Interviewer: Which surface of the target does this antibody Fv cover?

Designer: A largely helical face of a polymerase beta nucleotidyltransferase domain-containing protein from Myxococcia, with adjoining strands and loops. Every structure and outcome here is a computer model's prediction, not a measurement.

Interviewer: The target sequence is: MDLPELERCLRETLHGFEDVRLALLFGSRAKGRAREGSDVDLAVDAPRAMLGAIGAKVSAAVGAEVDVVRLSEASIPLLRELIRDSLVVHEGTAGAGALWRSRTLALLETDGPWYDRMRDAWIASVARRGLTHGQ

The starting Fv is: VH: QVQLVQSGAEVKKPGSSVKVSCKASGYGIYFFTFNWVRQAPGQGLEWIGQIDTLLGTTNYNAKFQGRVTITVDKSTTTAYMELSSLRSEDTAVYFCAGDESVNPIDYLPYWGQGTTVTVSS VL: DIQMTQSPSSLSASVGDRVTITCKASQDIRSKLAWYQQKPGKAPKFLIYYASSLDWGVPDRFSGSGSGTDFTLTISSLQPEDFATYFCQQYLSLPLTFGQGTKLEIK

The predicted pose of the binder on its target:
Amino acid sequence: MDLPELERCLRETLHGFEDVRLALLFGSRAKGRAREGSDVDLAVDAPRAMLGAIGAKVSAAVGAEVDVVRLSEASIPLLRELIRDSLVVHEGTAGAGALWRSRTLALLETDGPWYDRMRDAWIASVARRGLTHGQ
Amino acid sequence: QVQLVQSGAEVKKPGSSVKVSCKASGYGIYFFTFNWVRQAPGQGLEWIGQIDTLLGTTNYNAKFQGRVTITVDKSTTTAYMELSSLRSEDTAVYFCAGDESVNPIDYLPYWGQGTTVTVSS
Amino acid sequence: DIQMTQSPSSLSASVGDRVTITCKASQDIRSKLAWYQQKPGKAPKFLIYYASSLDWGVPDRFSGSGSGTDFTLTISSLQPEDFATYFCQQYLSLPLTFGQGTKLEIK
């Protein structure tokens, strides 16, 4: 199943799920890097009780394993991937994707640089200790 | 799961202001929208307004427009509701409530314990 | 603003009874309706979203139905802990609005 066909299948499968407020396709399939047997990765804004049902219904429709994650629980690295490389495959209300994008960019503006500084400081600390002790 | 913990009871005189806090803790709190809802003695529930934690966007019930200010401190994940020009009919329990959905127009799965505000002369 | 009207305002029932509470919206809200239970001195407890979907941990004796303007909450076999006030709430548009409540009392 190629990407346009997968997108169509996902949109049809999720049609009518009004309390799935947003669904994003991400991962290797969204990037065009899928191999045979690749999982389908979805990030959703939905009640936690619905995740199992969403995964099962989508898996049956696409004939592949489906991983479902909640958007509200996504890490900074995942949120960056979603902004850059995801596809909107369902909006339960008009504009849900645009609102999510605005909220996520706001979060990344403040917390992204902090995350990067902490990571870079840790990497520099490890490198400095290695040079000091391993030489 | 989100927990909402509110500030303590307040006794106020007519014409003064009250500021109630609501601290959110738990998973998913970055995308939280805080709603304020009040309940006068023996009465139903009345929505006051809301604030988006990330964008700071507010929406107010027109009944309270001009008297209410809702703010959020993102660093502590704490919302505040300030109601000014208090009257005796503002005597109520004030609840914060919310959800971590992208949709600010939603049902309210999480509720704080309520803050009793008494306005008496 | 969308107005939510509940009936009855109160009712008395015995343990084991089947009770039905109705909620009417002033305009079509599709299925954007929630139900809450509130006991005296407590915050509302969320029960039902999307008119008919039970929140996690809500006993299956509770059920919701309806769409458009007319909605019902049913308790199939009333238990002692179910005596409370019940509220409906629409979430189609702001302002969020609640029904005036239905007080369920022990007979």

Numbering runs sequentially along each chain. HC and LC mark the binder's heavy and light chains, and unprefixed residues are the target's.

The opening variant pairs HC F31→L in CDR-H1 with HC T53→L in CDR-H2. The phenylalanine rests against S72, L79 and R103, while the threonine has no steady contact. True or false: these swaps cost binding.

Designer: False; predicted binding rises greatly, and this becomes the parent sequence. HC L31 meets S72 and R103 and adds a backbone hydrogen bond to R103, while HC Y27 reaches R119 and W122. HC L53 stays unengaged. The smaller leucine may let CDR-H1 settle better, though neither swap is tested alone.

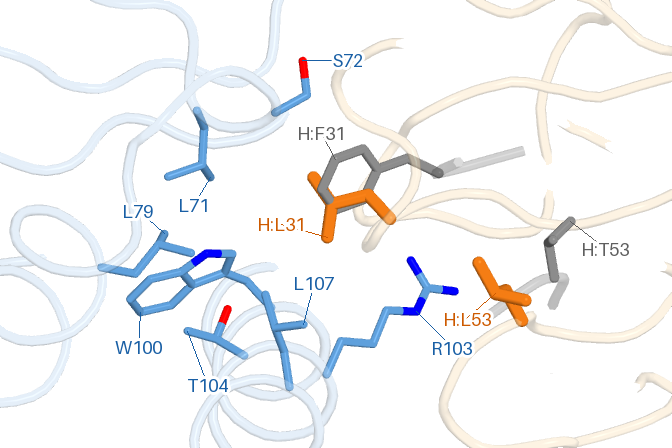
HC F31→L and HC T53→L near S72, L79 and R103, with old side chains gray, new ones orange and target residues blue. Each close-up shows one of several predicted models, with close polar atoms joined by dashes; the text goes by what most predictions agree on, which may be fewer bonds.

Interviewer: HC V102, in CDR-H3, nestles among L22, D45, A96 and W100, its backbone hydrogen-bonded to D45 and R103. How does HC V102→L stack up against the parent sequence?

Designer: Far behind in predicted binding. Leucine loses the A96 contact and the backbone bond to R103. The pocket probably suits valine's compact shape better.

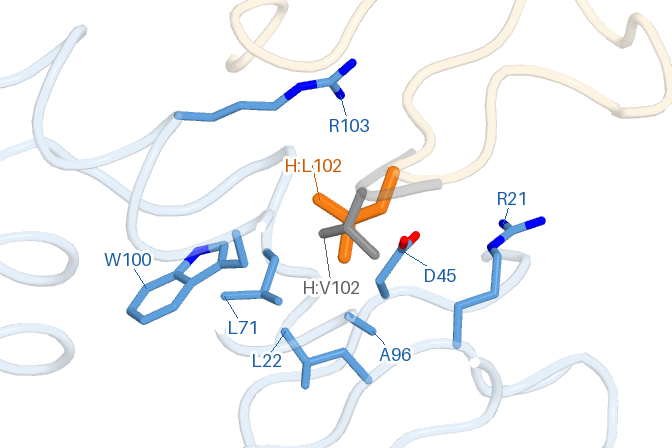
HC V102→L among L22, D45, A96, W100 and R103.

Interviewer: Its neighbor HC N103 hydrogen-bonds to T93. Does HC N103→D make a weaker or stronger partner?

Designer: Neither, by prediction, so the parent stays. Aspartate keeps that bond and lies against T93. It resembles asparagine in shape and can also accept a hydrogen bond, which may be enough.

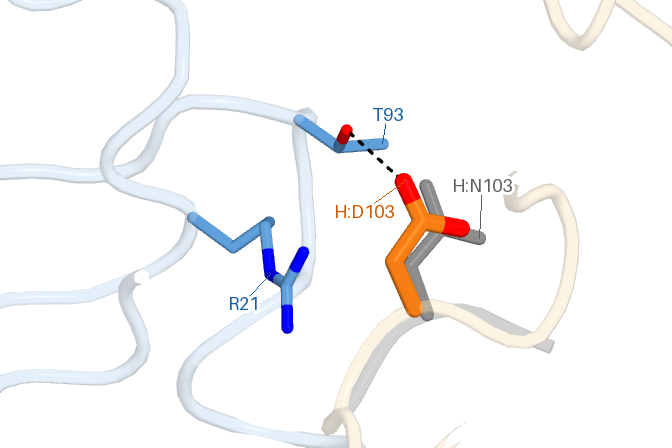
HC N103→D with R21 and T93.

Interviewer: Take HC G26→P with HC Y30→L, both in CDR-H1. The glycine grazes M118 and W122. The tyrosine lies against S72, L79, L107 and Y115, hydrogen-bonding to W100 and the L71 backbone. True or false: binding suffers.

Designer: True, predicted binding falls sharply. The model cannot place this variant reliably, so its contacts explain nothing. Proline restricts a backbone and leucine lacks tyrosine's hydroxyl; either could matter.

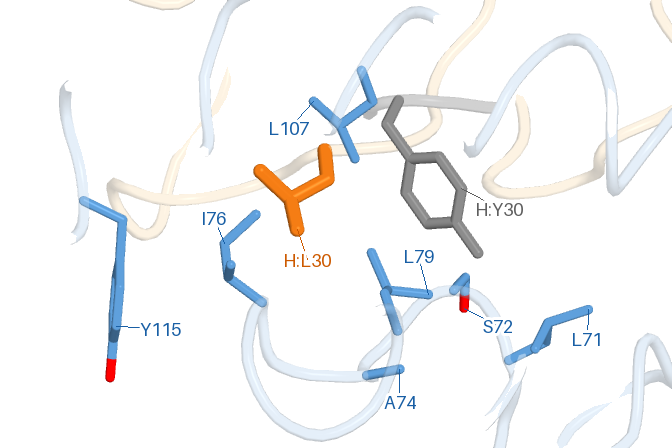
HC Y30→L near L71, S72, L79, L107 and Y115.

Interviewer: HC Y30→F and LC Y50→F each remove a hydroxyl. The first tyrosine bonds to L71 and W100; the second, in CDR-L2, bonds to E18 and touches E18 and D19. Where does this variant stand?

Designer: Behind the parent in predicted binding. Both rings keep their packing, but those hydrogen bonds vanish. That probably explains the drop, though this pair cannot show which hydroxyl matters.

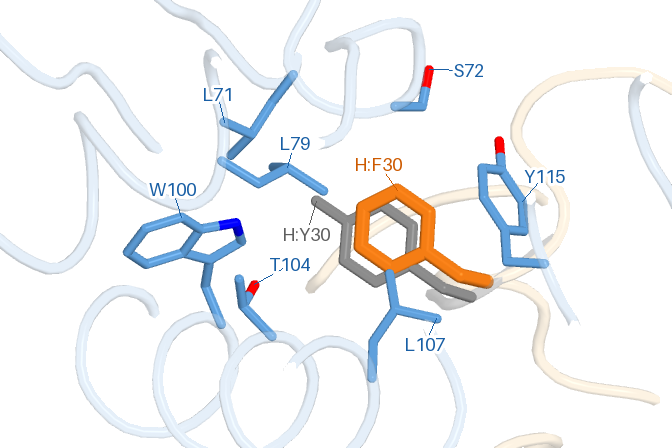
HC Y30→F with L71, L79, W100, L107 and Y115.

Interviewer: Now HC Y30→H, at that same site by L71 and W100, with HC P104→G, where the CDR-H3 proline only brushes L99 and R103. Weaker or stronger?

Designer: Much weaker, the prediction suggests, and no dependable placement emerges. Histidine may be too short to replace tyrosine, and glycine may loosen the loop, but both are guesses.

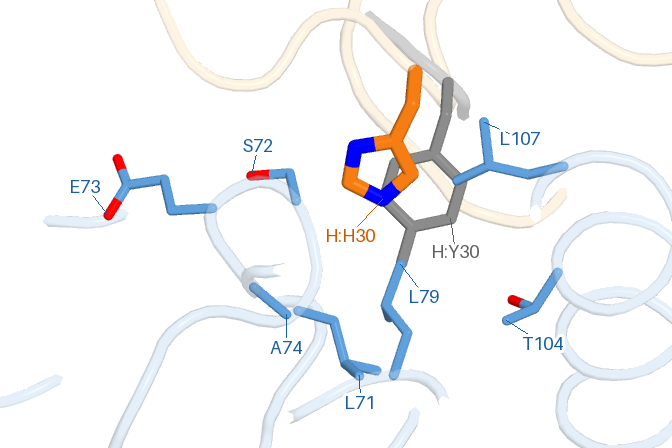
HC Y30→H near L71, S72, L79 and L107.

Interviewer: And HC Y30→L alone, replacing the ring that lies against S72, L79, L107 and Y115? True or false: it costs binding.

Designer: True, the predicted loss is large. Leucine touches L79 and L107 but gives up S72, Y115 and the hydrogen bonds. This isolates the position, and suggests the site wants a long aromatic side chain with a polar tip.

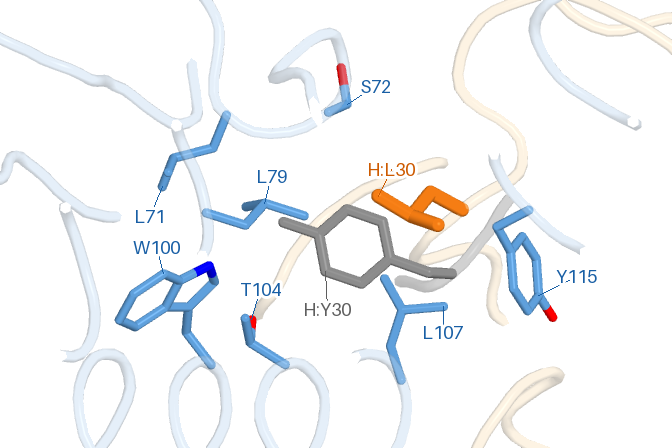
HC Y30→L with L71, L79, W100, L107 and Y115.

Interviewer: HC V102→Y replaces the valine beside A96 and W100, and LC Y50→E replaces the tyrosine against E18 and D19. How does that compare with the parent?

Designer: It trails far behind in predicted binding, and the modelled arrangement is too uncertain to read. Tyrosine could overfill the valine's pocket, and glutamate could be repelled by the acidic loop.

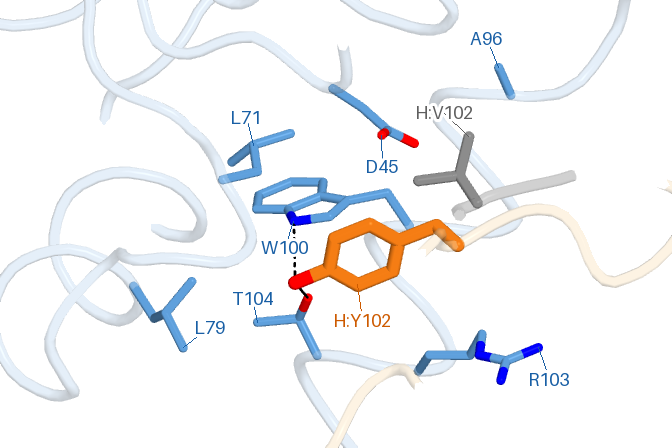
HC V102→Y near D45, A96, W100 and R103.

Interviewer: Consider HC V102→N with HC P104→Q. Again, the valine sits among L22, D45, A96 and W100, and the proline skims L99 and R103. A weaker or stronger partner?

Designer: Far weaker, as modelled. Asparagine adds hydrogen bonds to R103 and the A96 backbone but loses L22. Glutamine touches L99, and HC N103 lets go of T93. New polar bonds may not repay lost nonpolar packing, though removing proline could also contribute.

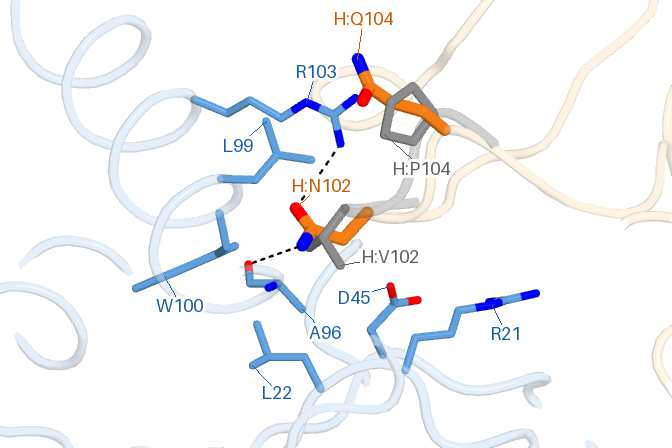
HC V102→N and HC P104→Q with L22, A96, L99, W100 and R103.

Interviewer: LC Y49, a framework residue, leans on D19 and P47. True or false: LC Y49→V gives up some binding.

Designer: False; it gains predicted binding and becomes the parent sequence. Valine keeps only P47, but HC Y107 now reaches P47 too, and LC K32 bonds to the E18 backbone. Some heavy-chain contacts with R103 go. Removing the ring may let neighboring residues approach more closely.

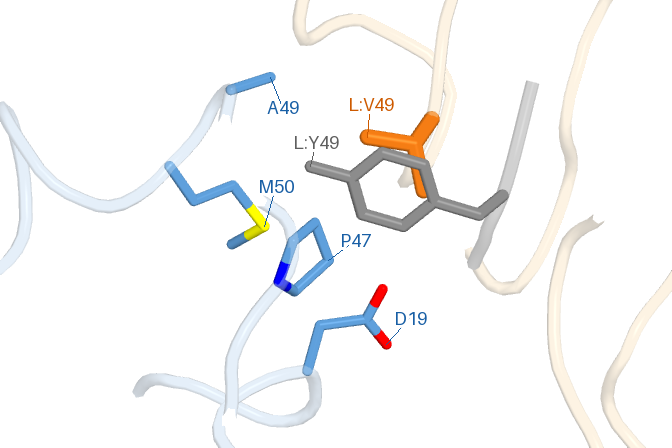
LC Y49→V beside D19 and P47.

Interviewer: HC Y27, in CDR-H1, touches E73, R119 and W122. LC Y50 touches E18, D19 and M50, with a hydrogen bond to E18. How does HC Y27→D with LC Y50→N stack up?

Designer: Roughly level in predicted binding, so the parent stays. Aspartate forms a salt bridge with R119 but sits near the like charge of E73, effects that may cancel. Asparagine keeps D19 and M50 without the E18 bond. That hints that the earlier double phenylalanine variant suffers mainly at HC position 30.

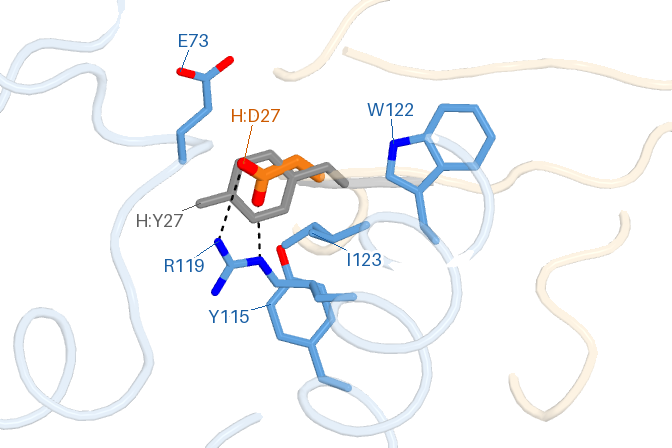
HC Y27→D with E73, R119 and W122.

Interviewer: HC L54, in CDR-H2, lies against R103 and L107, and HC D106, in CDR-H3, forms a salt bridge with R21. Is HC L54→K with HC D106→E weaker or stronger?

Designer: It is predicted to be much weaker. Lysine makes only glancing contact with R103 and T110. Glutamate keeps the R21 bridge but comes close to D19. Each puts a charge near a like charge, and nonpolar packing is lost, so either could be responsible.

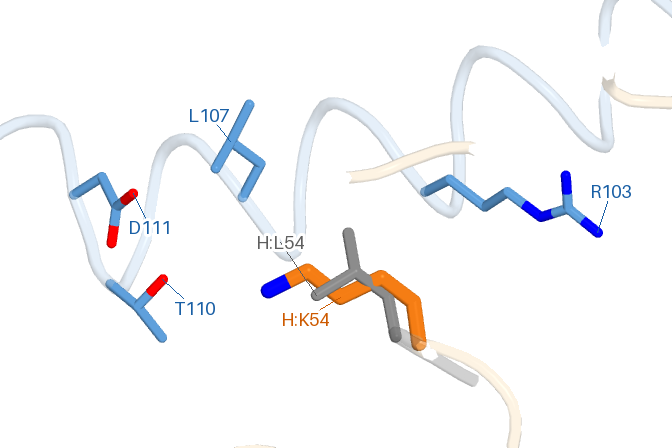
HC L54→K near R103, L107 and T110.

Interviewer: HC I29→L changes a CDR-H1 residue touching W114 and M118, and HC L55→F changes a CDR-H2 residue resting on R103. True or false: the pair costs binding.

Designer: False; predicted binding improves, giving a new parent sequence. HC L29 has no steady contact, while HC F55 covers R103 and A106. New backbone hydrogen bonds link HC G28 to S72 and HC Y30 to R103. An aromatic ring suits arginine's flat, charged end, but the rearranged CDR-H1 could equally explain the gain.

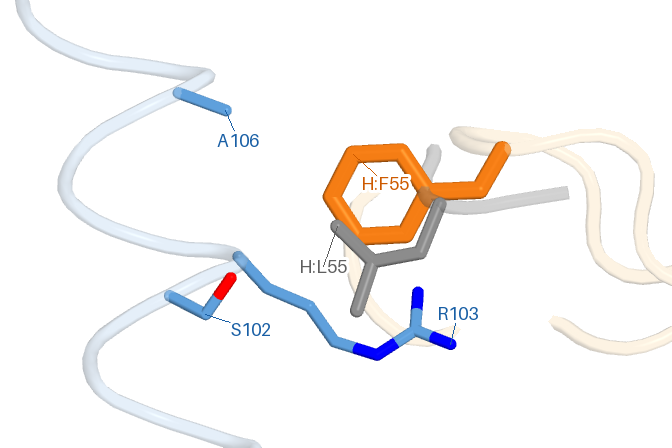
HC L55→F with S102, R103 and A106.

Interviewer: LC V49→Y restores tyrosine where valine touches P47. With it comes LC L54→R, where the CDR-L2 leucine just grazes A49. Ahead or behind?

Designer: Behind in predicted binding. Tyrosine contacts P47 and M50, but HC Y107 loses P47, and the arginine hardly engages A49. This fits the earlier preference for valine, although the arginine may contribute.

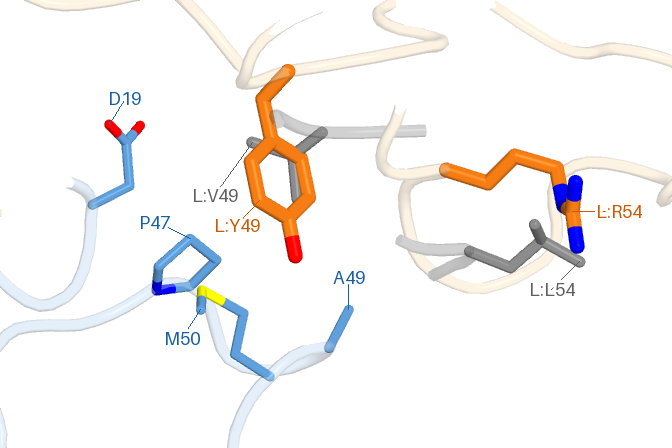
LC V49→Y and LC L54→R with P47, A49 and M50.

Interviewer: LC Y50→G removes the side chain lying against E18, D19 and M50. A weaker or stronger partner?

Designer: Apparently neither; the prediction is about level, and the parent stays. Glycine scarcely reaches D19 and M50, but LC K32 bonds to the E18 backbone and LC S53 meets M50. Neighbors may compensate, making this ring dispensable.

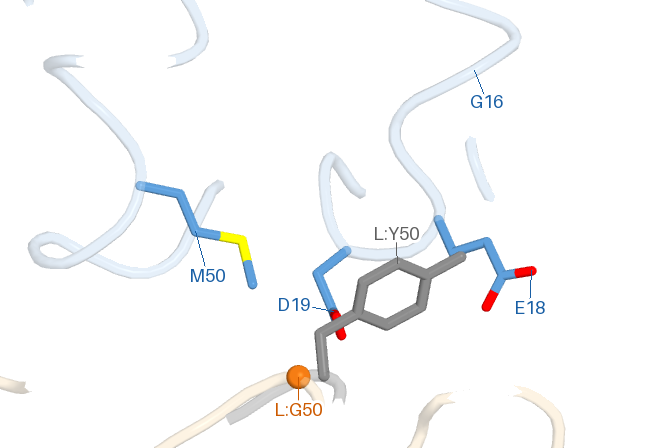
LC Y50→G near E18, D19 and M50.

Interviewer: HC G28 in CDR-H1 shares a backbone hydrogen bond with S72, and HC S101 in CDR-H3 hydrogen-bonds to R21 and D45. True or false: HC G28→V with HC S101→G costs binding.

Designer: True, predicted binding drops steeply. Valine touches Y115, but the S72 bond disappears and HC Y30 loses its bond to L71. Glycine cannot reproduce serine's hydrogen bonds. A displaced CDR-H1, a loosened CDR-H3 or both could be the cause.

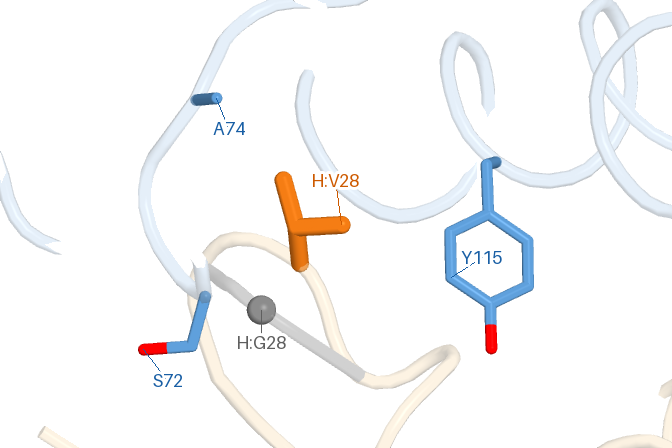
HC G28→V with S72, A74 and Y115.

Interviewer: Which design comes out best overall?

Designer: The one carrying HC I29→L, HC F31→L, HC T53→L, HC L55→F and LC Y49→V. It has a confidently modelled interface and far better predicted binding than the start.

Its sequence is: VH: QVQLVQSGAEVKKPGSSVKVSCKASGYGLYLFTFNWVRQAPGQGLEWIGQIDLLFGTTNYNAKFQGRVTITVDKSTTTAYMELSSLRSEDTAVYFCAGDESVNPIDYLPYWGQGTTVTVSS VL: DIQMTQSPSSLSASVGDRVTITCKASQDIRSKLAWYQQKPGKAPKFLIVYASSLDWGVPDRFSGSGSGTDFTLTISSLQPEDFATYFCQQYLSLPLTFGQGTKLEIK

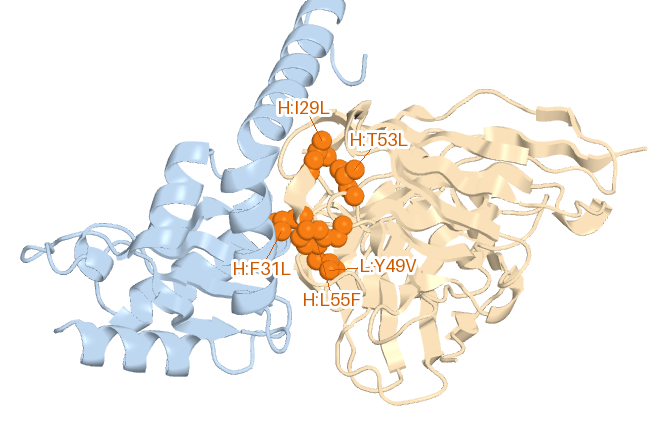
The whole final complex, with the target pale blue, the binder pale orange and side chains that differ from the start as orange spheres.

Interviewer: What does this target want from a binder?

Designer: The predictions favor tyrosine at HC 30, packed against L79 and L107 and bonded to L71 and W100, and compact valine at HC 102, beside A96 and W100. Valine also beats tyrosine at LC 49, by P47.

On evidence from paired swaps, they favor leucine at HC 31, leucine and phenylalanine at HC 54 and 55 around R103, glycine at HC 28, and serine at HC 101 for R21 and D45. The final model also pairs charges: HC D99 and HC D106 with R21, HC E100 with R70, and HC D52 with R103.

HC 103 tolerates aspartate, and LC 50 can do without its ring. The predictions argue against shortening HC Y30 or enlarging HC V102 and, less firmly, against making that valine polar or replacing nonpolar contacts near R103 with a positive charge.